The target was the NAD-dependent dihydropyrimidine dehydrogenase subunit PreA from Megamonas.

Target sequence: MKNLYNVFFSPTDSTRDVLDCLSMDLKMVAEDVDLTLYQNRELKAEFTKDDLVLIGVPSYAGRVPQTFTQRFAENISGNGALAVLVVTFGNRAYEDTLIELKDLAEKNNFKVIAAAAVVTQHSIVPEFGAGRPDMEDKKELKSFAKQIKAKITTEVYDDIAVSGNRPYKMAMASSMAPRLDKDKCISCGMCVVACPTHAIDEFSFECEATKCISCLRCIKVCPMNCRYVPIEILNKLKEHLTPLCSTRKNNEFFI

Starting nanobody sequence: DVQLVESGGGLVQAGGSLRLSCAASGFTFSDYYMYWGRQAPGKGREWVSGIDRGGDLIYYADSVKGRFTISRDNAKNTLYLQMNNLKPEDTALYYCARKGLDRDGDPYWGQGTQVTVSS

Co-folded model of the target and the binder:
């Protein structure tokens, strides 16, 4: 095993942070293939059987984000490379995301040797999953990395089974684009270039709802905190999510 | 405890170059998107450039594209702005900035470093 790569979609960096923890625990320097970046929407990458590839996505409504699926399916070739799958979720559920990611990786000729579903901070309601991955989560990730290394050393790659259903949960259309407080905006343009789908107009800074995937990257990158979820929508979502997200959810590991 | 300390400003003739530095402390620098802004005399603060955590996503204001280069060294907790082909209209107090967290508060700005470009 000569090379480590991280292939990921991570608009708010939570998924990327989990992959970085794993690469550190594997004691390997990873080369990143960041499919979040609009500039990478046609980026080709081909791997070999000597490569280990960590493939990471957040769960969006229990599914792999469509933007990742398109970019990955069209441009990324496994060629027998070993894959470890990581799905992050905001303390609710990941539903069919992991089995969908496994199917996608296998279709693109990766050998999936391990998988994890890892709790992170909820992207829309940040108090859910706040501080995750915490110290206990990082101990679990370190143990998982040791098991990955042991499997690679033995070179025994039995098929693994992951949670989820086929057919996959019905895909949900994005329902919310963050609003802009024009009084605070300094017209810096960071949100325009950062948006994974280029949904934000470079002149008006308004978000085109049909292109928006509700990833909230524009909120994260705004230095002036000009982008926000309307409080009426946020409160309604909190009421819905509180019974689902108020208790600590566990990470799940498949190896 | 968050500190942003800019340096490298000065007086330079038009067409000249300067390199600004911003030393960061009191937070995990590599976790943050970082920015350069400036304020000319008698004008509002204007945004110059921004850079993501890894240096992969970079933005420049139209007025500086092709002349300024933002970069960062996460091992040294330092943000840079290389300014080439300087013009009198680039005369300003230059600030680095970090986004505020947890409170939707104002960004953290440094004290700034003066750049003066003579004709």
């Amino acid at each position: 095993m000569k090379n480590l790569y991280n292939v990921f979609f991570s608009p708010t960096d939570s998924t990327r942070d989990v992959l970085d923890c794993l690469s550190m625990d594997l004691k390997m320097v990873a080369e990143d293939v960041d499919l979040t970046l609009y500039q990478n929407r046609e980026l080709k990458a081909e791997f070999t059987k000597d490569d280990l590839v960590l493939i990471g996505v957040p769960s969006y409504a229990g599914r792999v984000p469509q933007t990742f699926t398109q970019r990955f399916a069209e441009n990324i070739s496994g060629n027998g490379a070993l894959a470890v799958l990581v799905v992050t979720f905001g303390n609710r559920a990941y539903e069919d995301t992991l089995i969908e990611l496994k199917d996608l990786a296998e279709k693109n000729n990766f050998k999936v040797i391990a998988a994890a579903a890892v709790v992170t901070q909820h992207s829309i309601v940040p108090e859910f999953g706040a501080g995750r991955p915490d110290m206990e989560d990082k101990k679990e990730l370190k143990s998982f990395a040791k098991q990955i290394k042991a499997k690679i050393t033995t070179e025994v790659y039995d098929d693994i089974a992951v949670s989820g259903n086929r057919p996959y949960k019905m895909a949900m259309a994005s329902s919310m684009a963050p609003r802009l407080d024009k009084d605070k905006c300094i017209s810096c343009g960071m949100c325009v270039v950062a948006c994974p789908t280029h949904a934000i107009d470079e002149f008006s800074f308004e978000c085109e709802a049909t292109k928006c995937i509700s990833c909230l990257r524009c909120i994260k990158v705004c230095p002036m905190n000009c982008r926000y979820v309307p409080i009426e929508i946020l409160n309604k979502l909190k009421e819905h999510l509180t019974p689902l997200c108020s208790t600590r959810k566990n990470n799940e590991f498949f190896i | 405890d968050v500190q942003l300390v800019e340096s490298g400003g000065g007086l330079v003739q038009a067409g000249g170059s300067l390199r600004l530095s911003c030393a960061a402390s009191g937070f995990t620098f590599s976790d943050y998107y970082m920015y350069w802004g400036r304020q000319a005399p008698g004008k509002g603060r204007e945004w110059v450039s921004g850079i993501d955590r890894g240096g992969d996503l970079i933005y420049y204001a139209d007025s500086v594209k092709g002349r300024f280069t933002i970069s960062r060294d996460n091992a040294k907790n330092t943000l840079y702005l290389q300014m080439n082909n300087l013009k009198p209209e680039d005369t300003a107090l230059y600030y680095c900035a970090r986004k505020g967290l947890d409170r939707d508060g104002d960004p953290y700005w440094g004290q700034g470093t003066q750049v003066t470009v003579s004709s």

All structures and shifts in binding described here were predicted by computation, and none was measured.

## Mutant 1: K99->L

The CDR3 change K99->L was predicted to be strongly deleterious. The lysine had hydrogen-bonded to target N225 and to the backbone of target I219 and C222. A leucine side chain cannot form such bonds, which may explain the loss, although the mutant could not be placed reliably on the target.

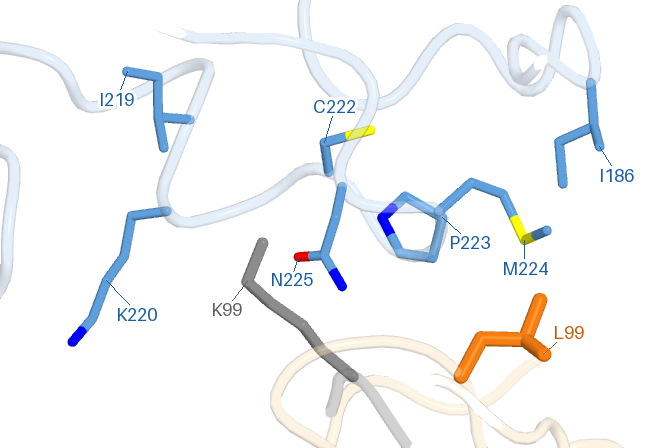
Binder change K99->L near target I219, C222 and N225, with the old side chain gray, the new one orange and target residues blue. Only one of the repeated predictions is pictured each time, with dashes for its possible hydrogen bonds; the discussion ignores those that don't recur across predictions.

## Mutant 2: R53->Y

In CDR2, R53->Y was predicted to be strongly deleterious. The arginine had rested against target D13 and formed a salt bridge with target D17. Removing a positive charge beside these acids was a plausible cause, but the mutant's modelled position was too uncertain to interpret.

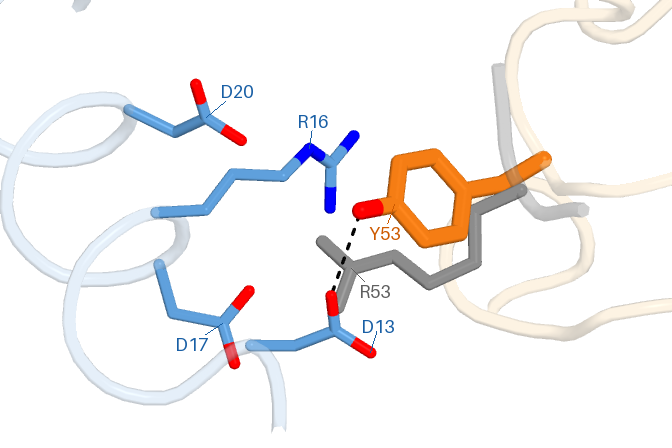
Binder change R53->Y with target D13, R16, D17 and D20.

## Mutant 3: G100->N

The prediction for G100->N in CDR3 was strongly beneficial, and this mutant became the baseline. Glycine had only grazed target N225, whereas asparagine formed a backbone hydrogen bond to it. Because the bond came from the main chain, the new side chain may have acted indirectly, by steadying a flexible loop.

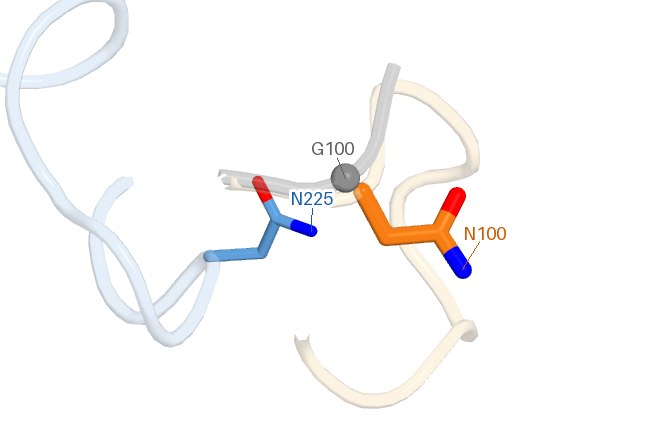
Binder change G100->N with target N225.

## Mutant 4: Y33->P

Y33->P in CDR1 was predicted to be deleterious. The tyrosine had hydrogen-bonded to target D13 and lain against target M190, K220 and V221. Proline, with neither its reach nor its hydroxyl, held no lasting contact, and binder W47 also lost its packing against target M224.

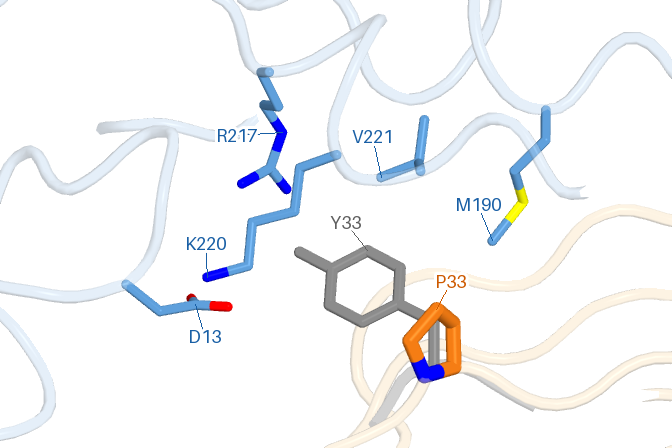
Binder change Y33->P with target D13, M190, K220 and V221.

## Mutant 5: G54->Y

The CDR2 change G54->Y was predicted to be beneficial and joined N100 in the baseline. Where glycine had made no consistent contact, tyrosine lay against target R16 and hydrogen-bonded to target D17 and D20. A ring tipped with a hydroxyl appeared well suited to this charged helix, supplying both packing and polar bonds.

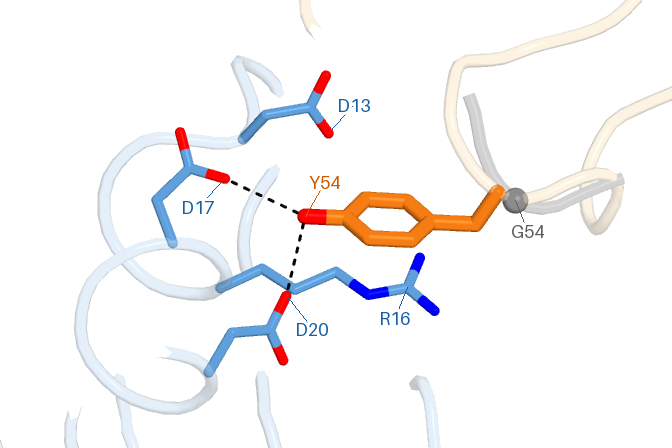
Binder change G54->Y with target R16, D17 and D20.

## Mutant 6: L57->I

For L57->I in CDR2, the predicted effect was deleterious. Both isomers touched target L37, M190, V193 and A194, so their own contacts did not explain the result. Binder Y35 and D56 gained packing, but binder Y33 lost its hydrogen bond to target D13 and its contact with target K220. Branching closer to the backbone may have disturbed the neighboring fit.

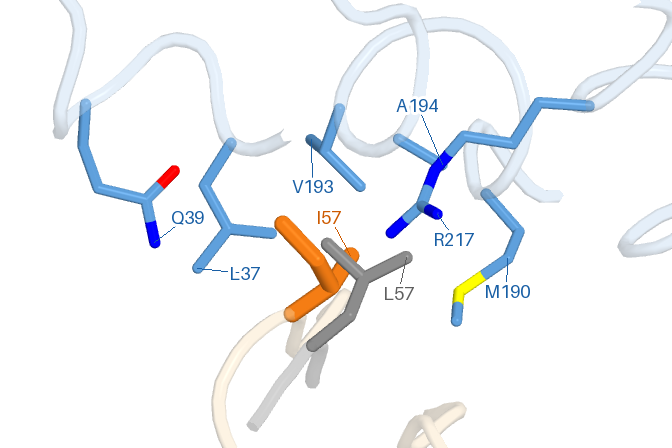
Binder change L57->I with target L37, M190, V193 and A194.

## Mutant 7: Y35->F

Y35->F, which removed a hydroxyl from CDR1, was predicted to be deleterious. The ring still met target P223 and gained target M190, but the hydrogen bond to the backbone of target V221 disappeared, as did the contact between binder Y33 and target K220. The extra nonpolar contact apparently could not replace that bond.

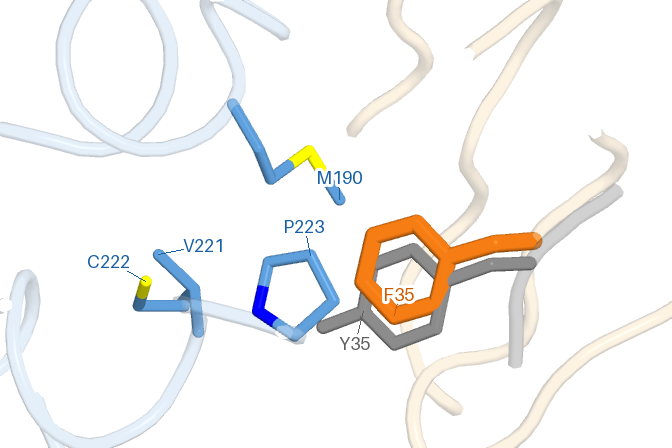
Binder change Y35->F with target M190, V221 and P223.

## Mutant 8: R53->D

The charge reversal R53->D was predicted to be strongly deleterious. In the baseline, this CDR2 arginine formed salt bridges with target D13 and D17. Aspartate lost both and brought its negative charge close to target D13, probably turning attraction into repulsion.

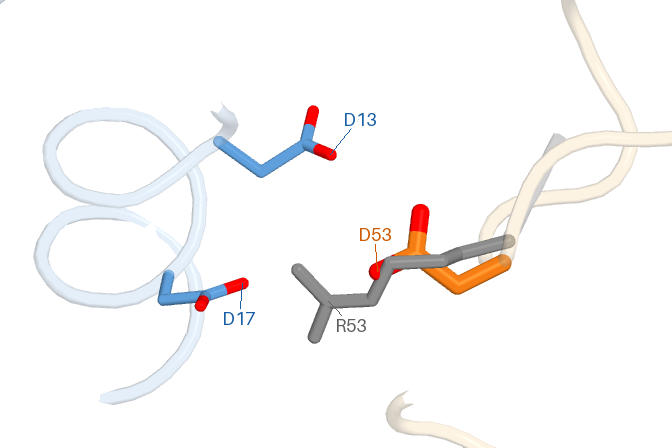
Binder change R53->D with target D13 and D17.

## Mutant 9: L57->M

L57->M was predicted to be neutral, and the baseline kept leucine. Methionine retained target A194 and reached target V221 while giving up target L37, M190 and V193. Binder Y35 and W47 picked up contact with target M190, so the hydrophobic packing seemed to be redistributed at little cost.

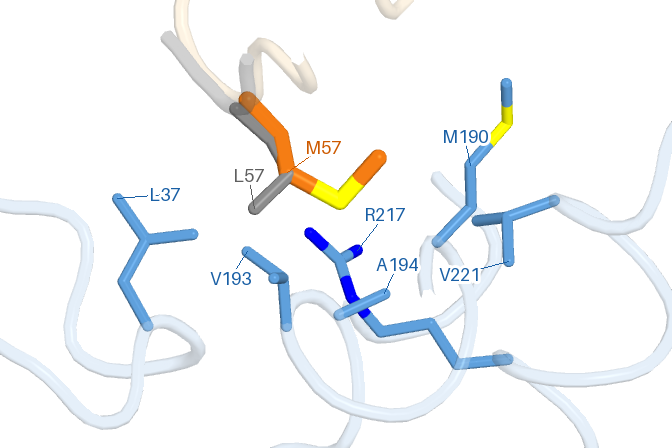
Binder change L57->M with target L37, M190, V193, A194 and V221.

## Mutant 10: Y54->D

The prediction for Y54->D in CDR2 was strongly deleterious. Aspartate formed a salt bridge with target R16, but it gave up the ring's packing there and the hydrogen bonds to target D17 and D20. It also sat near target D32. On so acidic a surface, one favorable charge pair was probably outweighed by repulsion and lost contacts.

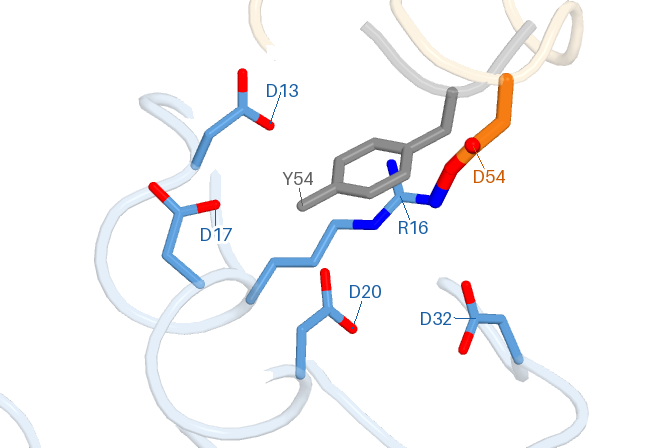
Binder change Y54->D with target R16, D17, D20 and D32.

## Mutant 11: P107->N

In CDR3, P107->N was predicted to be strongly deleterious. Proline's packing against target M224 gave way to a hydrogen bond with the backbone of target P223. The nonpolar contact, the rigidity that proline lends a loop, or both may have mattered more than the new bond.

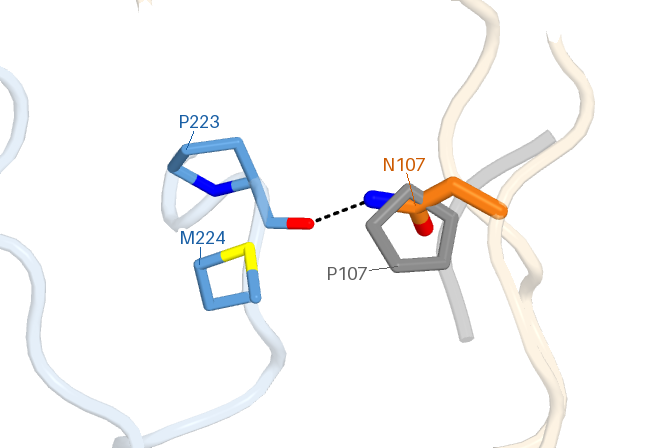
Binder change P107->N with target P223 and M224.

## Mutant 12: R53->Y

R53->Y, now made in the baseline carrying Y54 and N100, was predicted to be strongly deleterious. Tyrosine touched target D13 and K220 and hydrogen-bonded to the latter, but the salt bridges to target D13 and D17 were gone. Together with the aspartate mutant, this suggested that the position depended on positive charge.

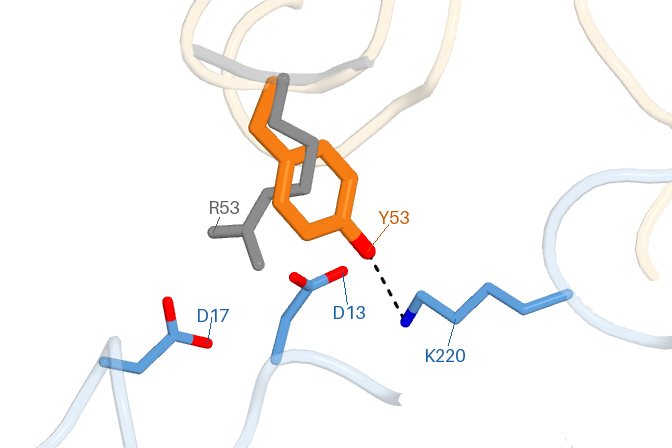
Binder change R53->Y with target D13, D17 and K220.

## Mutant 13: G105->T

The CDR3 change G105->T had a deleterious predicted effect. Threonine made a backbone hydrogen bond to target N225, which glycine had only brushed. However, the backbone bonds from binder N100 to target N225 and from binder R103 to target K184 were lost, suggesting that the branched residue reshaped the loop unfavorably.

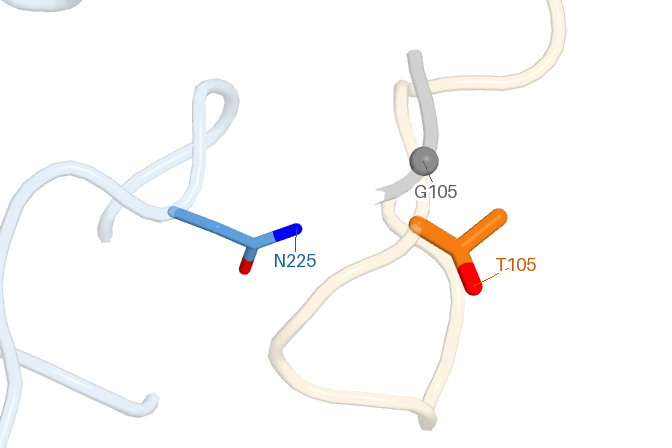
Binder change G105->T with target N225.

## Mutant 14: Y35->V

Y35->V in CDR1 was predicted to be deleterious. Valine kept contact with target P223 but could not bond to the backbone of target V221, and binder Y54 also lost its hydrogen bond to target D17. As with phenylalanine, the missing hydroxyl was a likely cause.

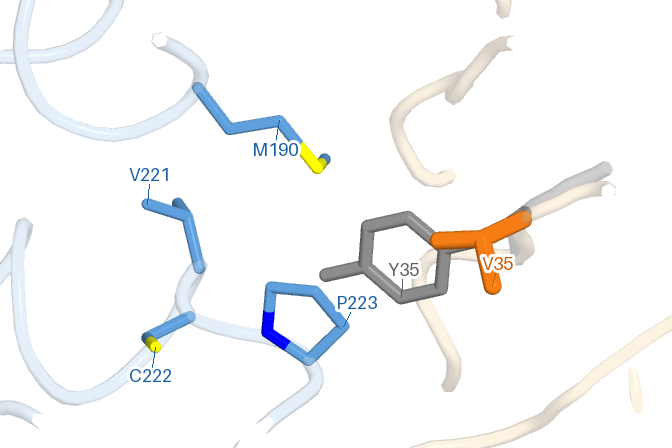
Binder change Y35->V with target V221 and P223.

## Mutant 15: K99->S

For K99->S, the predicted effect was strongly deleterious. Serine kept none of the lysine's hydrogen bonds to target I219, C222 and N225, nor its packing against target K220 and P223. Binder N100 and R103 lost backbone bonds to the target as well. Since neither leucine nor serine could substitute, the site probably required both the length and the amino group of lysine.

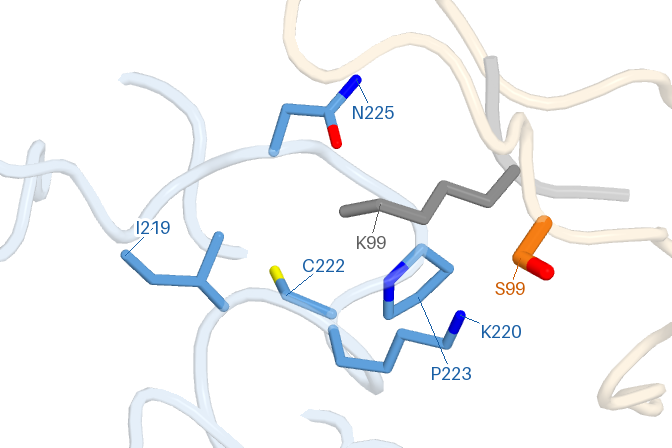
Binder change K99->S with target I219, K220, C222, P223 and N225.

## Mutant 16: D56->W

D56->W in CDR2 was predicted to be strongly deleterious. The aspartate had formed a salt bridge with target R16 while lying near the like charges of target D32 and D34. Tryptophan lay against target D32, D34 and L37 but no longer engaged the arginine. Its bulk may also have shielded the two acids from water without bonding to them.

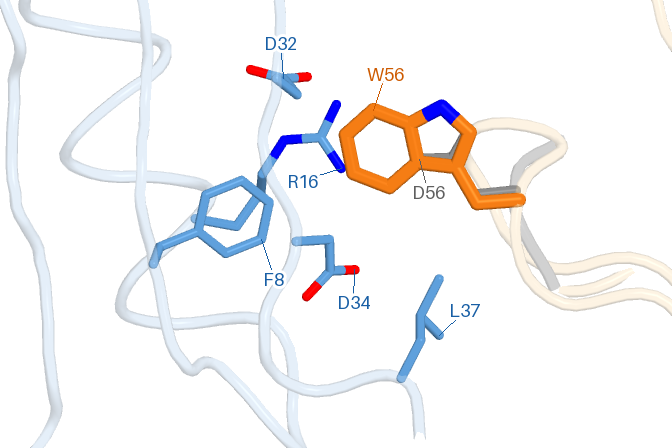
Binder change D56->W with target R16, D32, D34 and L37.

## Mutant 17: D56->S

At the same position, D56->S was predicted to be beneficial and was carried forward. Serine held target R16 through a hydrogen bond and placed no negative charge beside target D32 and D34, which probably relieved repulsion while preserving a useful partner. Nearby, binder L57 lost contact with target M190 and V193, while binder Y35 and W47 gained target M190.

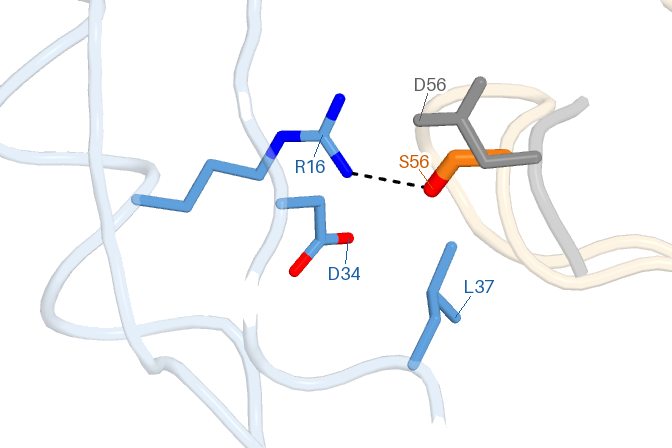
Binder change D56->S with target R16, D34 and L37.

## Final design and target preferences

The best design combined G54->Y, D56->S and G100->N, which together were predicted to be strongly beneficial relative to the start. Its interface was modelled with confidence.

Final nanobody sequence: DVQLVESGGGLVQAGGSLRLSCAASGFTFSDYYMYWGRQAPGKGREWVSGIDRYGSLIYYADSVKGRFTISRDNAKNTLYLQMNNLKPEDTALYYCARKNLDRDGDPYWGQGTQVTVSS

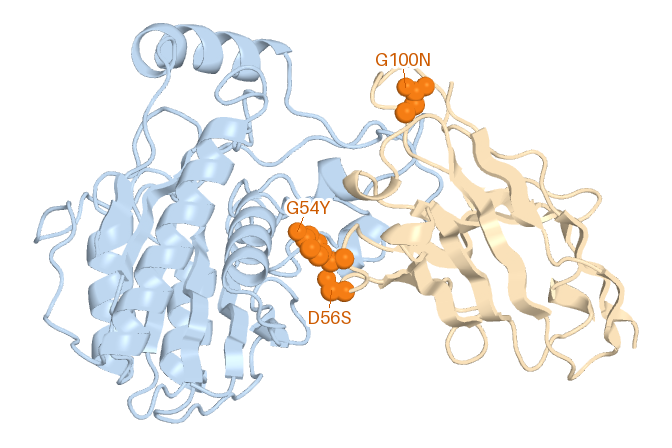
The final complex, with the target pale blue, the binder pale orange and the changed binder side chains Y54, S56 and N100 as orange spheres.

Along target residues I219 to N225, the predictions favored hydrogen bonds, many of them to the backbone. These came from a long, positively charged lysine at binder position 99, a tyrosine hydroxyl at 35 and the main chain of asparagine at 100. Proline was preferred at binder position 107, against target M224, and glycine at 105. Binder Y33 linked this stretch to target D13. Binder W47 and Y59 covered the patch around target C188 and M190, and binder R103 paired with target D181, but these three were not varied.

Around the largely acidic target surface from D13 to D20, the predictions favored arginine at binder position 53, tyrosine at 54 and a small, uncharged polar residue at 56. At binder position 57, near target A194, they preferred leucine or methionine to isoleucine. They disfavored aspartate at 53, 54 or 56, even where it could pair with target R16, as well as a bulky ring at 56 and changes that gained a local contact at the expense of the established hydrogen bonds.